Q: The target is the arylsulfatase AtsB: MQNIQRGMVPRICGRSYAIEARLHIPDGGAQGVIVANADFMGGFALWVDEQRHLHHTYSFLGVETYRQVSSEPLPTGDVTVRMLFDSHQPVAASGGRVTLWADDRLIGEGELPQTVPLAFTSYAGMDIGRDNGLVVDRGYEDKAPYAFTGTVTEVIFDLKPVHPEAARALHEHASVQAVGQGAAG

The starting design is a 90-residue minibinder: GLFDRPDFNVKFIYYDDENLISQTFRFEEDGTVTLTILTRDEDDPDEITETTFTFTAEEIEDDDDGDYYLLTDENGNEYETNGFFIRRRR

Computed backbone of the complex, before any changes:
């Protein structure tokens, strides 16, 4: 029997991926955490600061923190934000390029020098619209849980194919399976 | 957890599974979770099937094994899930 890991944890290791979120930002603006997950293997967060800039924070094993920030504020109204990670190499711990988007407009760029090779876990599960768990970025620590003051209606994890060299290890941590189809007894 | 702020979807889209296209979890105010699964036919990739499951959900704190979700379907069957695995309880 495999151990049950805490909460829902997206299967983002060993692949290129995107985190998308459908937001409504009031005319007066919004700030706070859109999605966050953290534990002893590190974590990630997508969040909006006081000036309405989009942030992506990636914690590598809790020892290094990588940050990308948009160069312009998010628009008000309905907006879909995206963080895309494009892996440089087809290996489990590969670093890669990060781009940040508001709808179809590129608003930020950066890098992850490396990534967690196996799996993330979660202390209290992945959170939407706040960070109730372990704080992922100390930049909002004094405001935790830093609830998003706009609306988040959907978070999408767009999971590109698992890298061939990572596939065997990642199959041991299988993604969420369909009830009654993938439930191994 | 995810039930603290209901009325949203969490969606996972896959590109390297022969049959699985996406899984969408909808979290409702009344404590229900709807799981909608899109699958494709192995022989006809244009044939897509939508399957929906409905559960009552409870977040379980466990000091030894870590927190997880208990899902109960309409027939009283119970399942444990951590977002990576779903398994039938006895």
């Amino acid at each position: 029997m495999q151990n049950i890991q805490r909460g829902m944890v997206p299967r983002i290791c060993g692949r290129s991926y995107a985190i998308e979120a459908r937001l409504h930002i009031p005319d007066g603006g919004a700030q706070g955490v859109i999605v966050a997950n953290a534990d002893f293997m590190g974590g990630f967060a997508l969040w909006v600061d006081e000036q309405r800039h989009l942030h992506h924070t990636y914690s590598f094993l809790g020892v290094e923190t990588y940050r990308q920030v948009s160069s312009e504020p998010l628009p008000t109204g309905d907006v879909t934000v995206r963080m895309l990670f494009d892996s440089h190499q087809p290996v489990a711990a590969s670093g890669g390029r990060v781009t940040l988007w508001a709808d179809d407009r590129l608003i930020g760029e950066g890098e992850l020098p490396q990534t967690v090779p196996l799996a993330f876990t979660s202390y209290a599960g992945m959170d939407i619209g706040r960070d109730n768990g372990l704080v992922v970025d100390r930049g909002y620590e004094d405001k935790a849980p830093y609830a998003f003051t706009g609306t988040v209606t959907e978070v999408i994890f767009d999971l590109k194919p698992v890298h061939p060299e990572a596939a065997r290890a990642l199959h041991e941590h299988a993604s969420v399976q369909a009830v009654g189809q993938g439930a191994a007894g | 957890g995810l039930f603290d702020r209901p009325d949203f979807n969490v969606k996972f889209i896959y590109y390297d599974d022969e049959n699985l296209i996406s899984q969408t979890f909808r979290f409702e105010e009344d404590g229900t979770v709807t799981l909608t699964i899109l699958t494709r036919d192995e022989d006809d990739p244009d044939e897509i099937t939508e399957t929906t499951f409905t559960f009552t959900a409870e977040e379980i704190e466990d000091d030894d094994d870590g927190d997880y979700y208990l899902l109960t379907d309409e027939n009283g069957n119970e399942y444990e899930t951590n977002g990576f695995f779903i398994r039938r309880r006895r």

How does it sit?

A: The structures and binding changes described here are all computational predictions, not observations. The binder's first strand, Phe8 to Tyr15, runs along the target's Thr153 to Leu159, paired through backbone hydrogen bonds. Nearby, the binder's Phe12, Phe25 and Phe84 rest against the target's loop from Met8 to Pro10.

Q: The first mutant has isoleucine in place of Val10, which leans on the target's Ile128, and asparagine in place of Tyr69, which has no lasting target contact. I only have budget for improvements. Does it qualify?

A: It doesn't; predicted binding is flat. The binder moves a little, and Ile10 only grazes the target's Ile128 and Val155, so the extra carbon seems to add little useful packing.

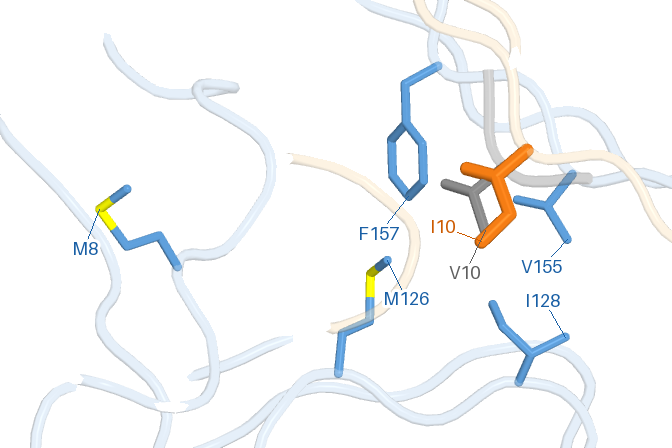
Isoleucine in place of Val10 near the target's Ile128 and Val155, with the old side chain gray, the new one orange and target residues blue. Here and below, any dashes link polar atoms that lie close in one sampled model; only those that persist from model to model count as bonds in the text.

Q: Take glutamate in place of Arg5, which hydrogen-bonds to the backbone of the target's Gly129, with leucine in place of Phe55, which is off the interface. Tighter or looser?

A: Neither, as modelled. Glu5 merely brushes the target's Thr151, while the binder's Phe8 gains contact with the target's Val152. The arginine's hydrogen bond appears dispensable.

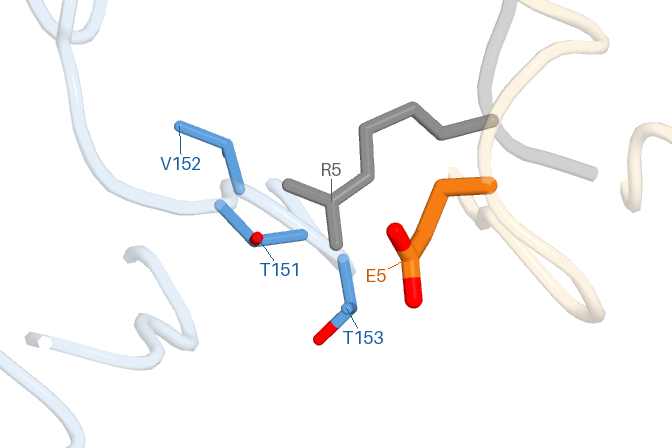
Glutamate in place of Arg5, overlaid near the target's Thr151, Val152 and Thr153.

Q: Ile13 lies against the target's Ile156 and pairs with the backbone of Phe157 and Leu159. Is aspartate in place of Ile13 beneficial, alongside valine in place of the noncontacting Tyr79?

A: No, it is predicted to be inconsequential. However, the binder docks differently, with neither new residue holding the target, so this says little about whether the original pairing tolerates aspartate.

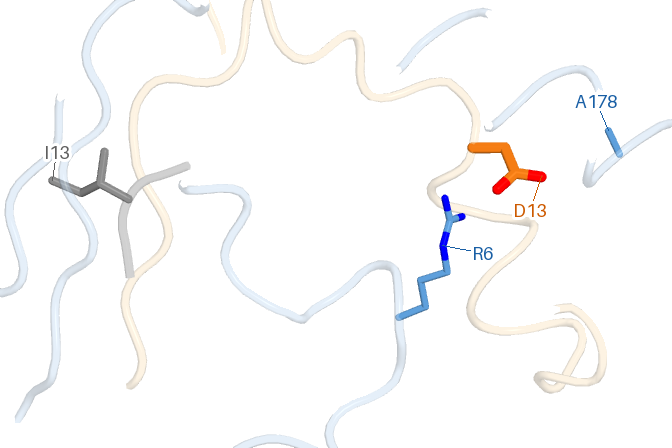
Aspartate in place of Ile13, overlaid near the target's Arg6 and Ala178.

Q: Phe12 nestles against the target's Pro10 and Phe157, while Arg87 has no regular partner. Does leucine in place of each earn a share of my budget?

A: It doesn't; predicted binding goes down, and the model cannot place the binder reliably. Leucine may fail to cover the surface that the flat aromatic ring covers, though the loss of Arg87 could also matter.

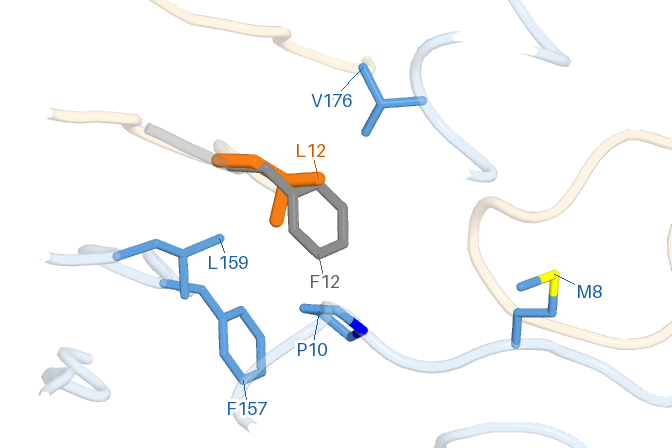
Leucine in place of Phe12, near the target's Met8, Pro10 and Phe157.

Q: Asp4 forms a salt bridge with the target's Arg130, and Phe27 makes no firm contact. Tighter or looser with asparagine in place of Asp4 and tyrosine in place of Phe27?

A: Neither, really, in the prediction. Neutral Asn4 lets go of the target, but the binder resettles and its Asp17 finds the target's Arg15. One salt bridge may be standing in for another.

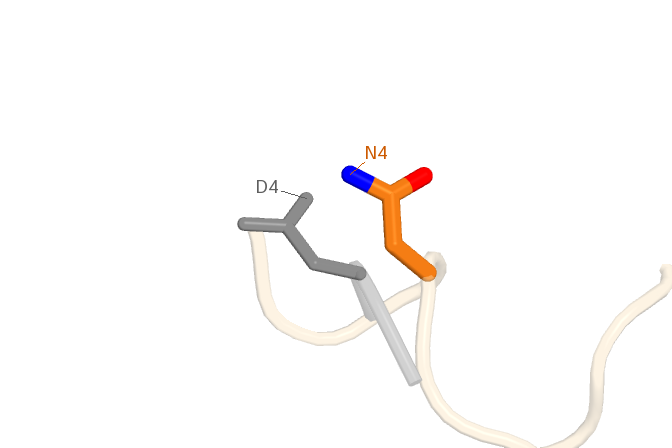
Asparagine in place of Asp4, overlaid, with no target residue close enough to draw.

Q: Phe25 presses on the target's Met8, which Gly83 just brushes. Is it beneficial to put glycine in place of Phe25 and isoleucine in place of Gly83?

A: No, it is predicted to be severely detrimental, leaving no trustworthy docking. Glycine removes a hydrophobic ring and may destabilize its strand, while isoleucine may crowd the target's loop. Either could be responsible.

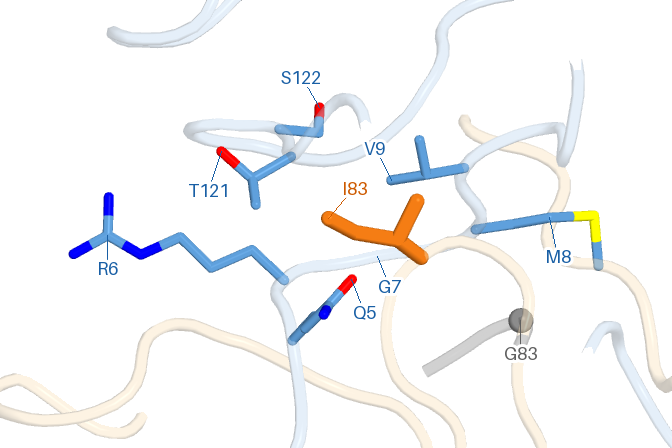
Isoleucine in place of Gly83, overlaid near the target's Gly7, Met8 and Val9.

Q: Consider alanine in place of Val10, the neighbour of the target's Ile128, with aspartate in place of the noncontacting Glu80. Does this mutant make the cut?

A: It doesn't; computed binding falls, and the binder's position becomes uncertain. A lone methyl group probably leaves this hydrophobic patch underfilled, although the replacement at 80 cannot be cleared.

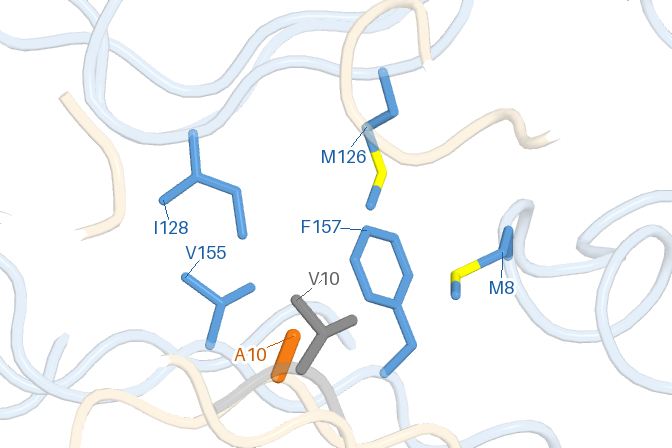
Alanine in place of Val10, near the target's Met126, Ile128 and Val155.

Q: Leu2 skims the target's Met126 and Ile128, and Phe84 rests on its Val9 and Pro10. Tighter or looser with phenylalanine in place of Leu2 and isoleucine in place of Phe84?

A: About the same, the model says. The binder shifts, and neither new side chain keeps hold of the target, suggesting that the ring at 84 is not essential.

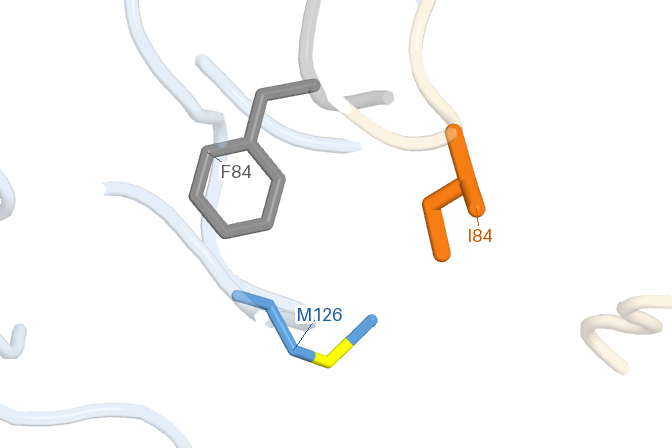
Isoleucine in place of Phe84, overlaid near the target's Met126.

Q: Asp16 touches the target's Pro161 and hydrogen-bonds to the backbone of Val162; Gln23 has no stable contact. Does glutamate in place of Asp16, with arginine in place of Gln23, help?

A: No, predicted binding drops sharply, with no dependable arrangement. Glutamate keeps the charge, but its extra length may spoil the hydrogen bond. Arginine could also be unwelcome near the target's own arginines.

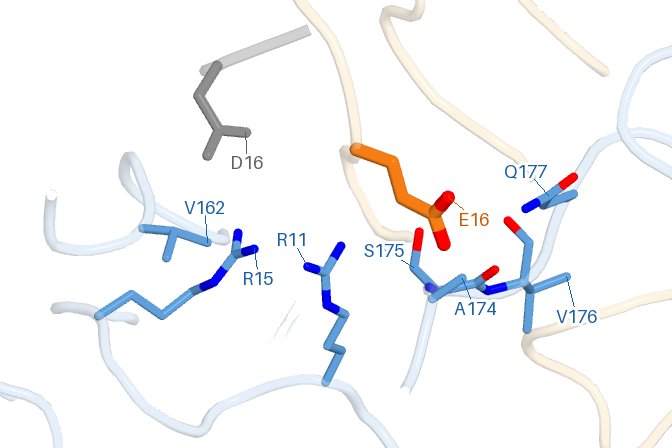
Glutamate in place of Asp16, overlaid near the target's Arg11, Arg15 and Val162.

Q: Neither Phe27 nor Phe55 engages the target consistently. Is leucine in place of both worth paying for?

A: It isn't; modelled binding is level. The binder adopts another orientation, with Leu27 meeting the target's Ile128 and Thr153, and Leu55 its Met8. The same hydrophobic surface thus attracts different binder residues, without a net gain.

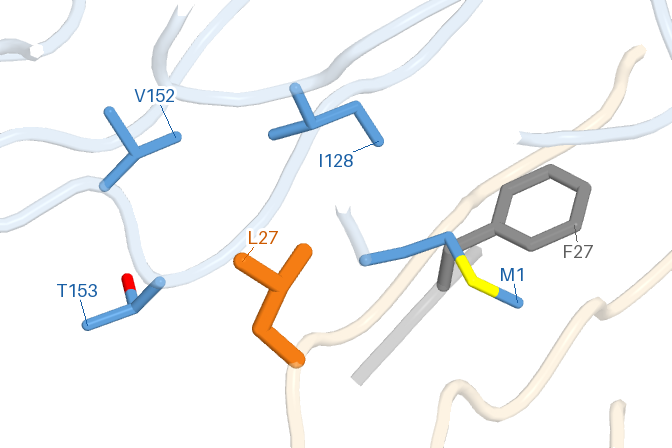
Leucine in place of Phe27, overlaid near the target's Ile128, Val152 and Thr153.

Q: What about valine in place of Ile13, which sits on the target's Ile156, and threonine in place of the noncontacting Ile86? Tighter or looser?

A: Neither, by prediction. Val13 loses the contact with Ile156 but retains the backbone bonds to the target's Phe157 and Leu159. Valine suits strands, and preserving the pairing may be enough here.

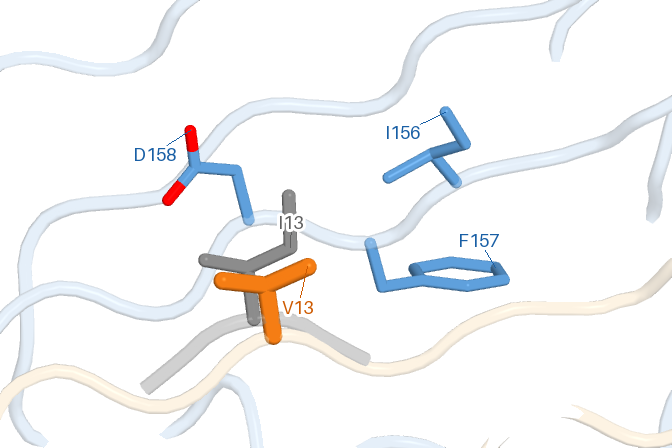
Valine in place of Ile13, beside the target's Ile156, Phe157 and Asp158.

Q: Another mutant has glutamate in place of Ile13, that same strand-pairing residue, and leucine in place of Tyr79, off the interface. Is that beneficial?

A: No, it is expected to be highly detrimental, and no convincing complex emerges. A negative charge between the target's Ile156 and Asp158 plausibly disfavors the pairing. Aspartate also lost this pairing but found another docking; the contacts don't explain why this mutant doesn't.

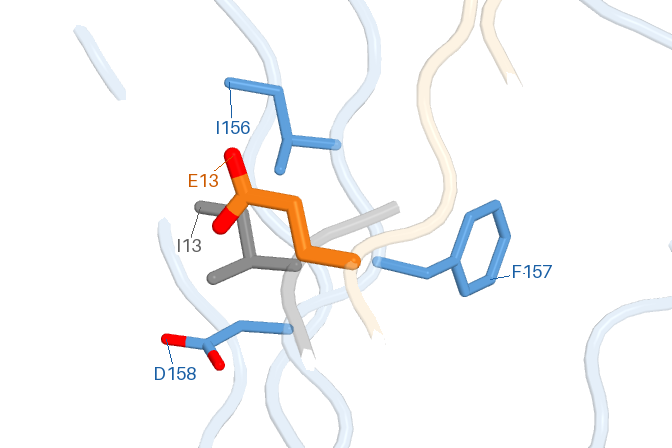
Glutamate in place of Ile13, beside the target's Ile156 and Asp158.

Q: Gly1 lightly touches the target's Asp127 and Arg130. Asn9 pairs with the backbone of its Thr153 and Val155 and lies against Glu154. Does serine in place of Gly1, with methionine in place of Asn9, qualify for my budget?

A: It doesn't; predicted binding holds steady. Ser1 grazes the target's Arg130. Met9 keeps the old contacts and also reaches the target's Ile156, apparently too small an addition to register in this mutant.

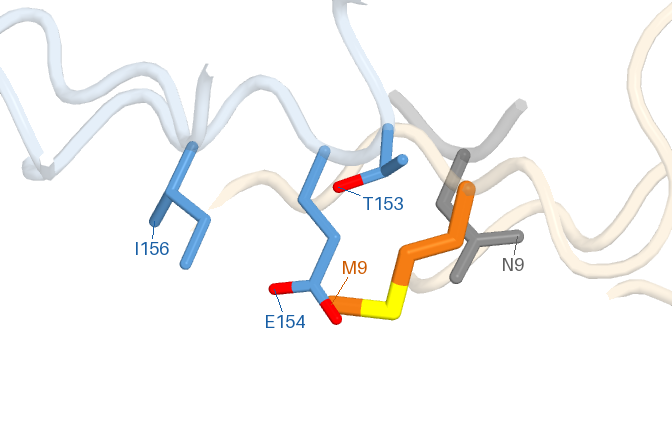
Methionine in place of Asn9, near the target's Thr153, Glu154 and Ile156.

Q: Tyr14 leans on the target's Leu159, and Phe55 stays clear. Tighter or looser with phenylalanine in place of Tyr14 and tyrosine in place of Phe55?

A: Looser, in the model, and the docking is doubtful. One hydroxyl is removed and another added, possibly disturbing a polar interaction or the binder's own packing. The known contacts don't settle it.

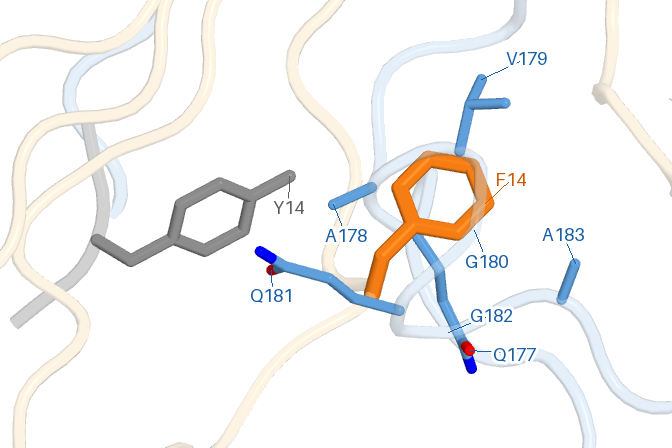
Phenylalanine in place of Tyr14, overlaid near the target's Gln177 to Ala183.

Q: Tyr15 hydrogen-bonds to the target's Asp158 and spreads along it through Pro161. Can lysine in place of Tyr15, with phenylalanine in place of the noncontacting Tyr69, be regarded as beneficial?

A: No, the predicted loss is large, and the binder has no reliable placement. Lysine might pair with Asp158, but it lacks the ring's broad surface and brings positive charge near the target's Lys160. That makes it the likelier culprit.

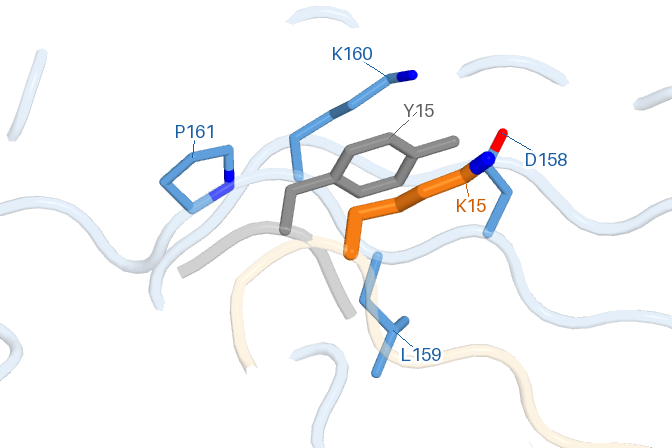
Lysine in place of Tyr15, beside the target's Asp158, Leu159, Lys160 and Pro161.

Q: Phe84 rests on the target's Val9 and Pro10, while Phe85 has no settled contact. Would isoleucine in place of Phe84 and tyrosine in place of Phe85 justify the expense?

A: They would; predicted binding goes up, and this becomes the best design so far. Ile84 brushes the target's Val9 and Tyr123, and Tyr85 its Gln5, Val9, Gln177 and Gln181. As the binder adjusts, its Phe27 reaches the target's Met8 and its Ile86 reaches Gly7. Tyrosine may suit these polar neighbours, and Ile84 brought no gain alongside Phe2, but neither replacement appears alone.

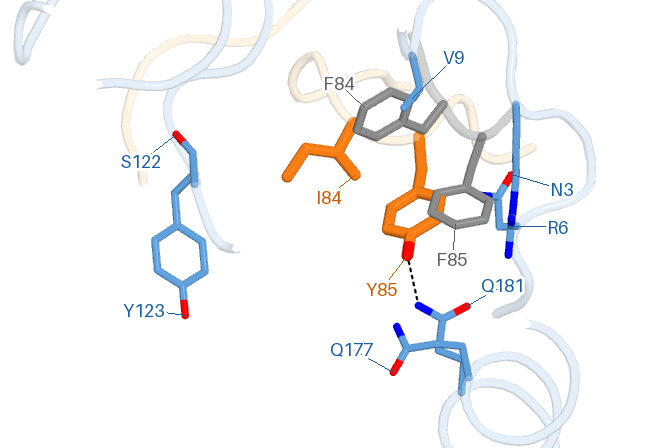
Isoleucine in place of Phe84 and tyrosine in place of Phe85, overlaid near the target's Val9, Tyr123, Gln177 and Gln181.

Q: Keeping those, add methionine in place of Asn9 and leucine in place of Val10. Asn9 pairs with the target's strand and here hydrogen-bonds to its Glu154; Val10 meets its Ile128. Tighter or looser?

A: Much tighter, the model predicts, so both are kept. Met9 maintains the backbone pairing and lies across the target's Glu154 and Ile156. Leu10 fits among the target's Met8, Met126, Val155 and Phe157, and the binder's first residues settle against Met8, Met126 and Asp127. Leucine branches farther from the backbone than valine or isoleucine, so it probably fills this pocket better. Methionine gave no gain earlier, but that was in a different background, so the credit stays with the pair.

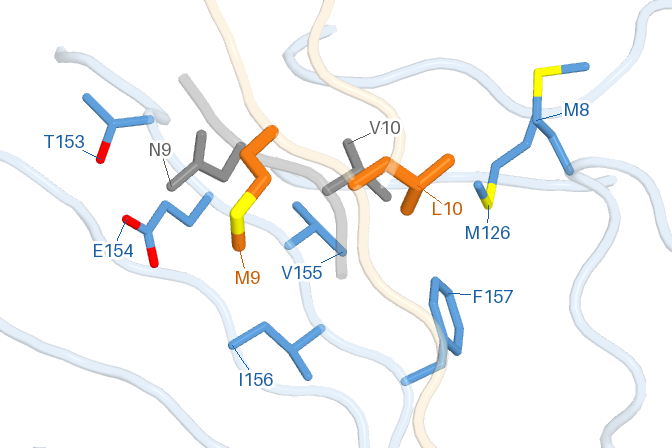
Methionine in place of Asn9 and leucine in place of Val10, near the target's Met8, Met126 and Thr153 to Phe157.

Q: Which design is best overall?

A: That one, carrying Met9, Leu10, Ile84 and Tyr85: GLFDRPDFMLKFIYYDDENLISQTFRFEEDGTVTLTILTRDEDDPDEITETTFTFTAEEIEDDDDGDYYLLTDENGNEYETNGIYIRRRR

It is predicted to bind far better than the start, with a confidently modelled interface. Its Tyr85 now hydrogen-bonds to the target's Arg11 and lies along the helix from Ala174 to Ala178, while its Gly83 and Ile84 form backbone bonds with the target's Gly7 to Val9.

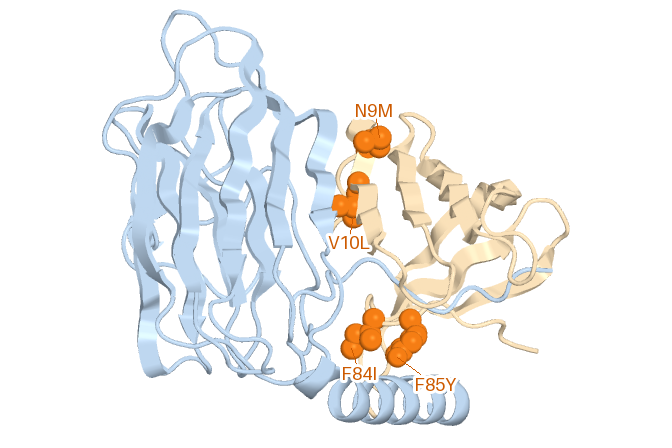
The final complex, with the target pale blue, the binder pale orange and side chains that differ from the start as orange spheres.

Q: So what does this target want from a binder?

A: The predictions favor a strand paired with the target's Thr153 to Leu159, plus hydrophobic cover around its Met8. On that binder strand, they favor methionine at 9 together with leucine at 10, phenylalanine at 12, isoleucine or valine at 13, and tyrosines at 14 and 15. Beyond it, they favor keeping Asp16, Phe25 and Gly83, with isoleucine and tyrosine together at 84 and 85. The charged contacts at 4 and 5 look optional.

They argue against shrinking 10, 12 or 25, placing an acid at 13 or lysine at 15, lengthening 16, and adding bulk at 83. Because every mutant carries paired replacements, these single-position preferences remain inferences.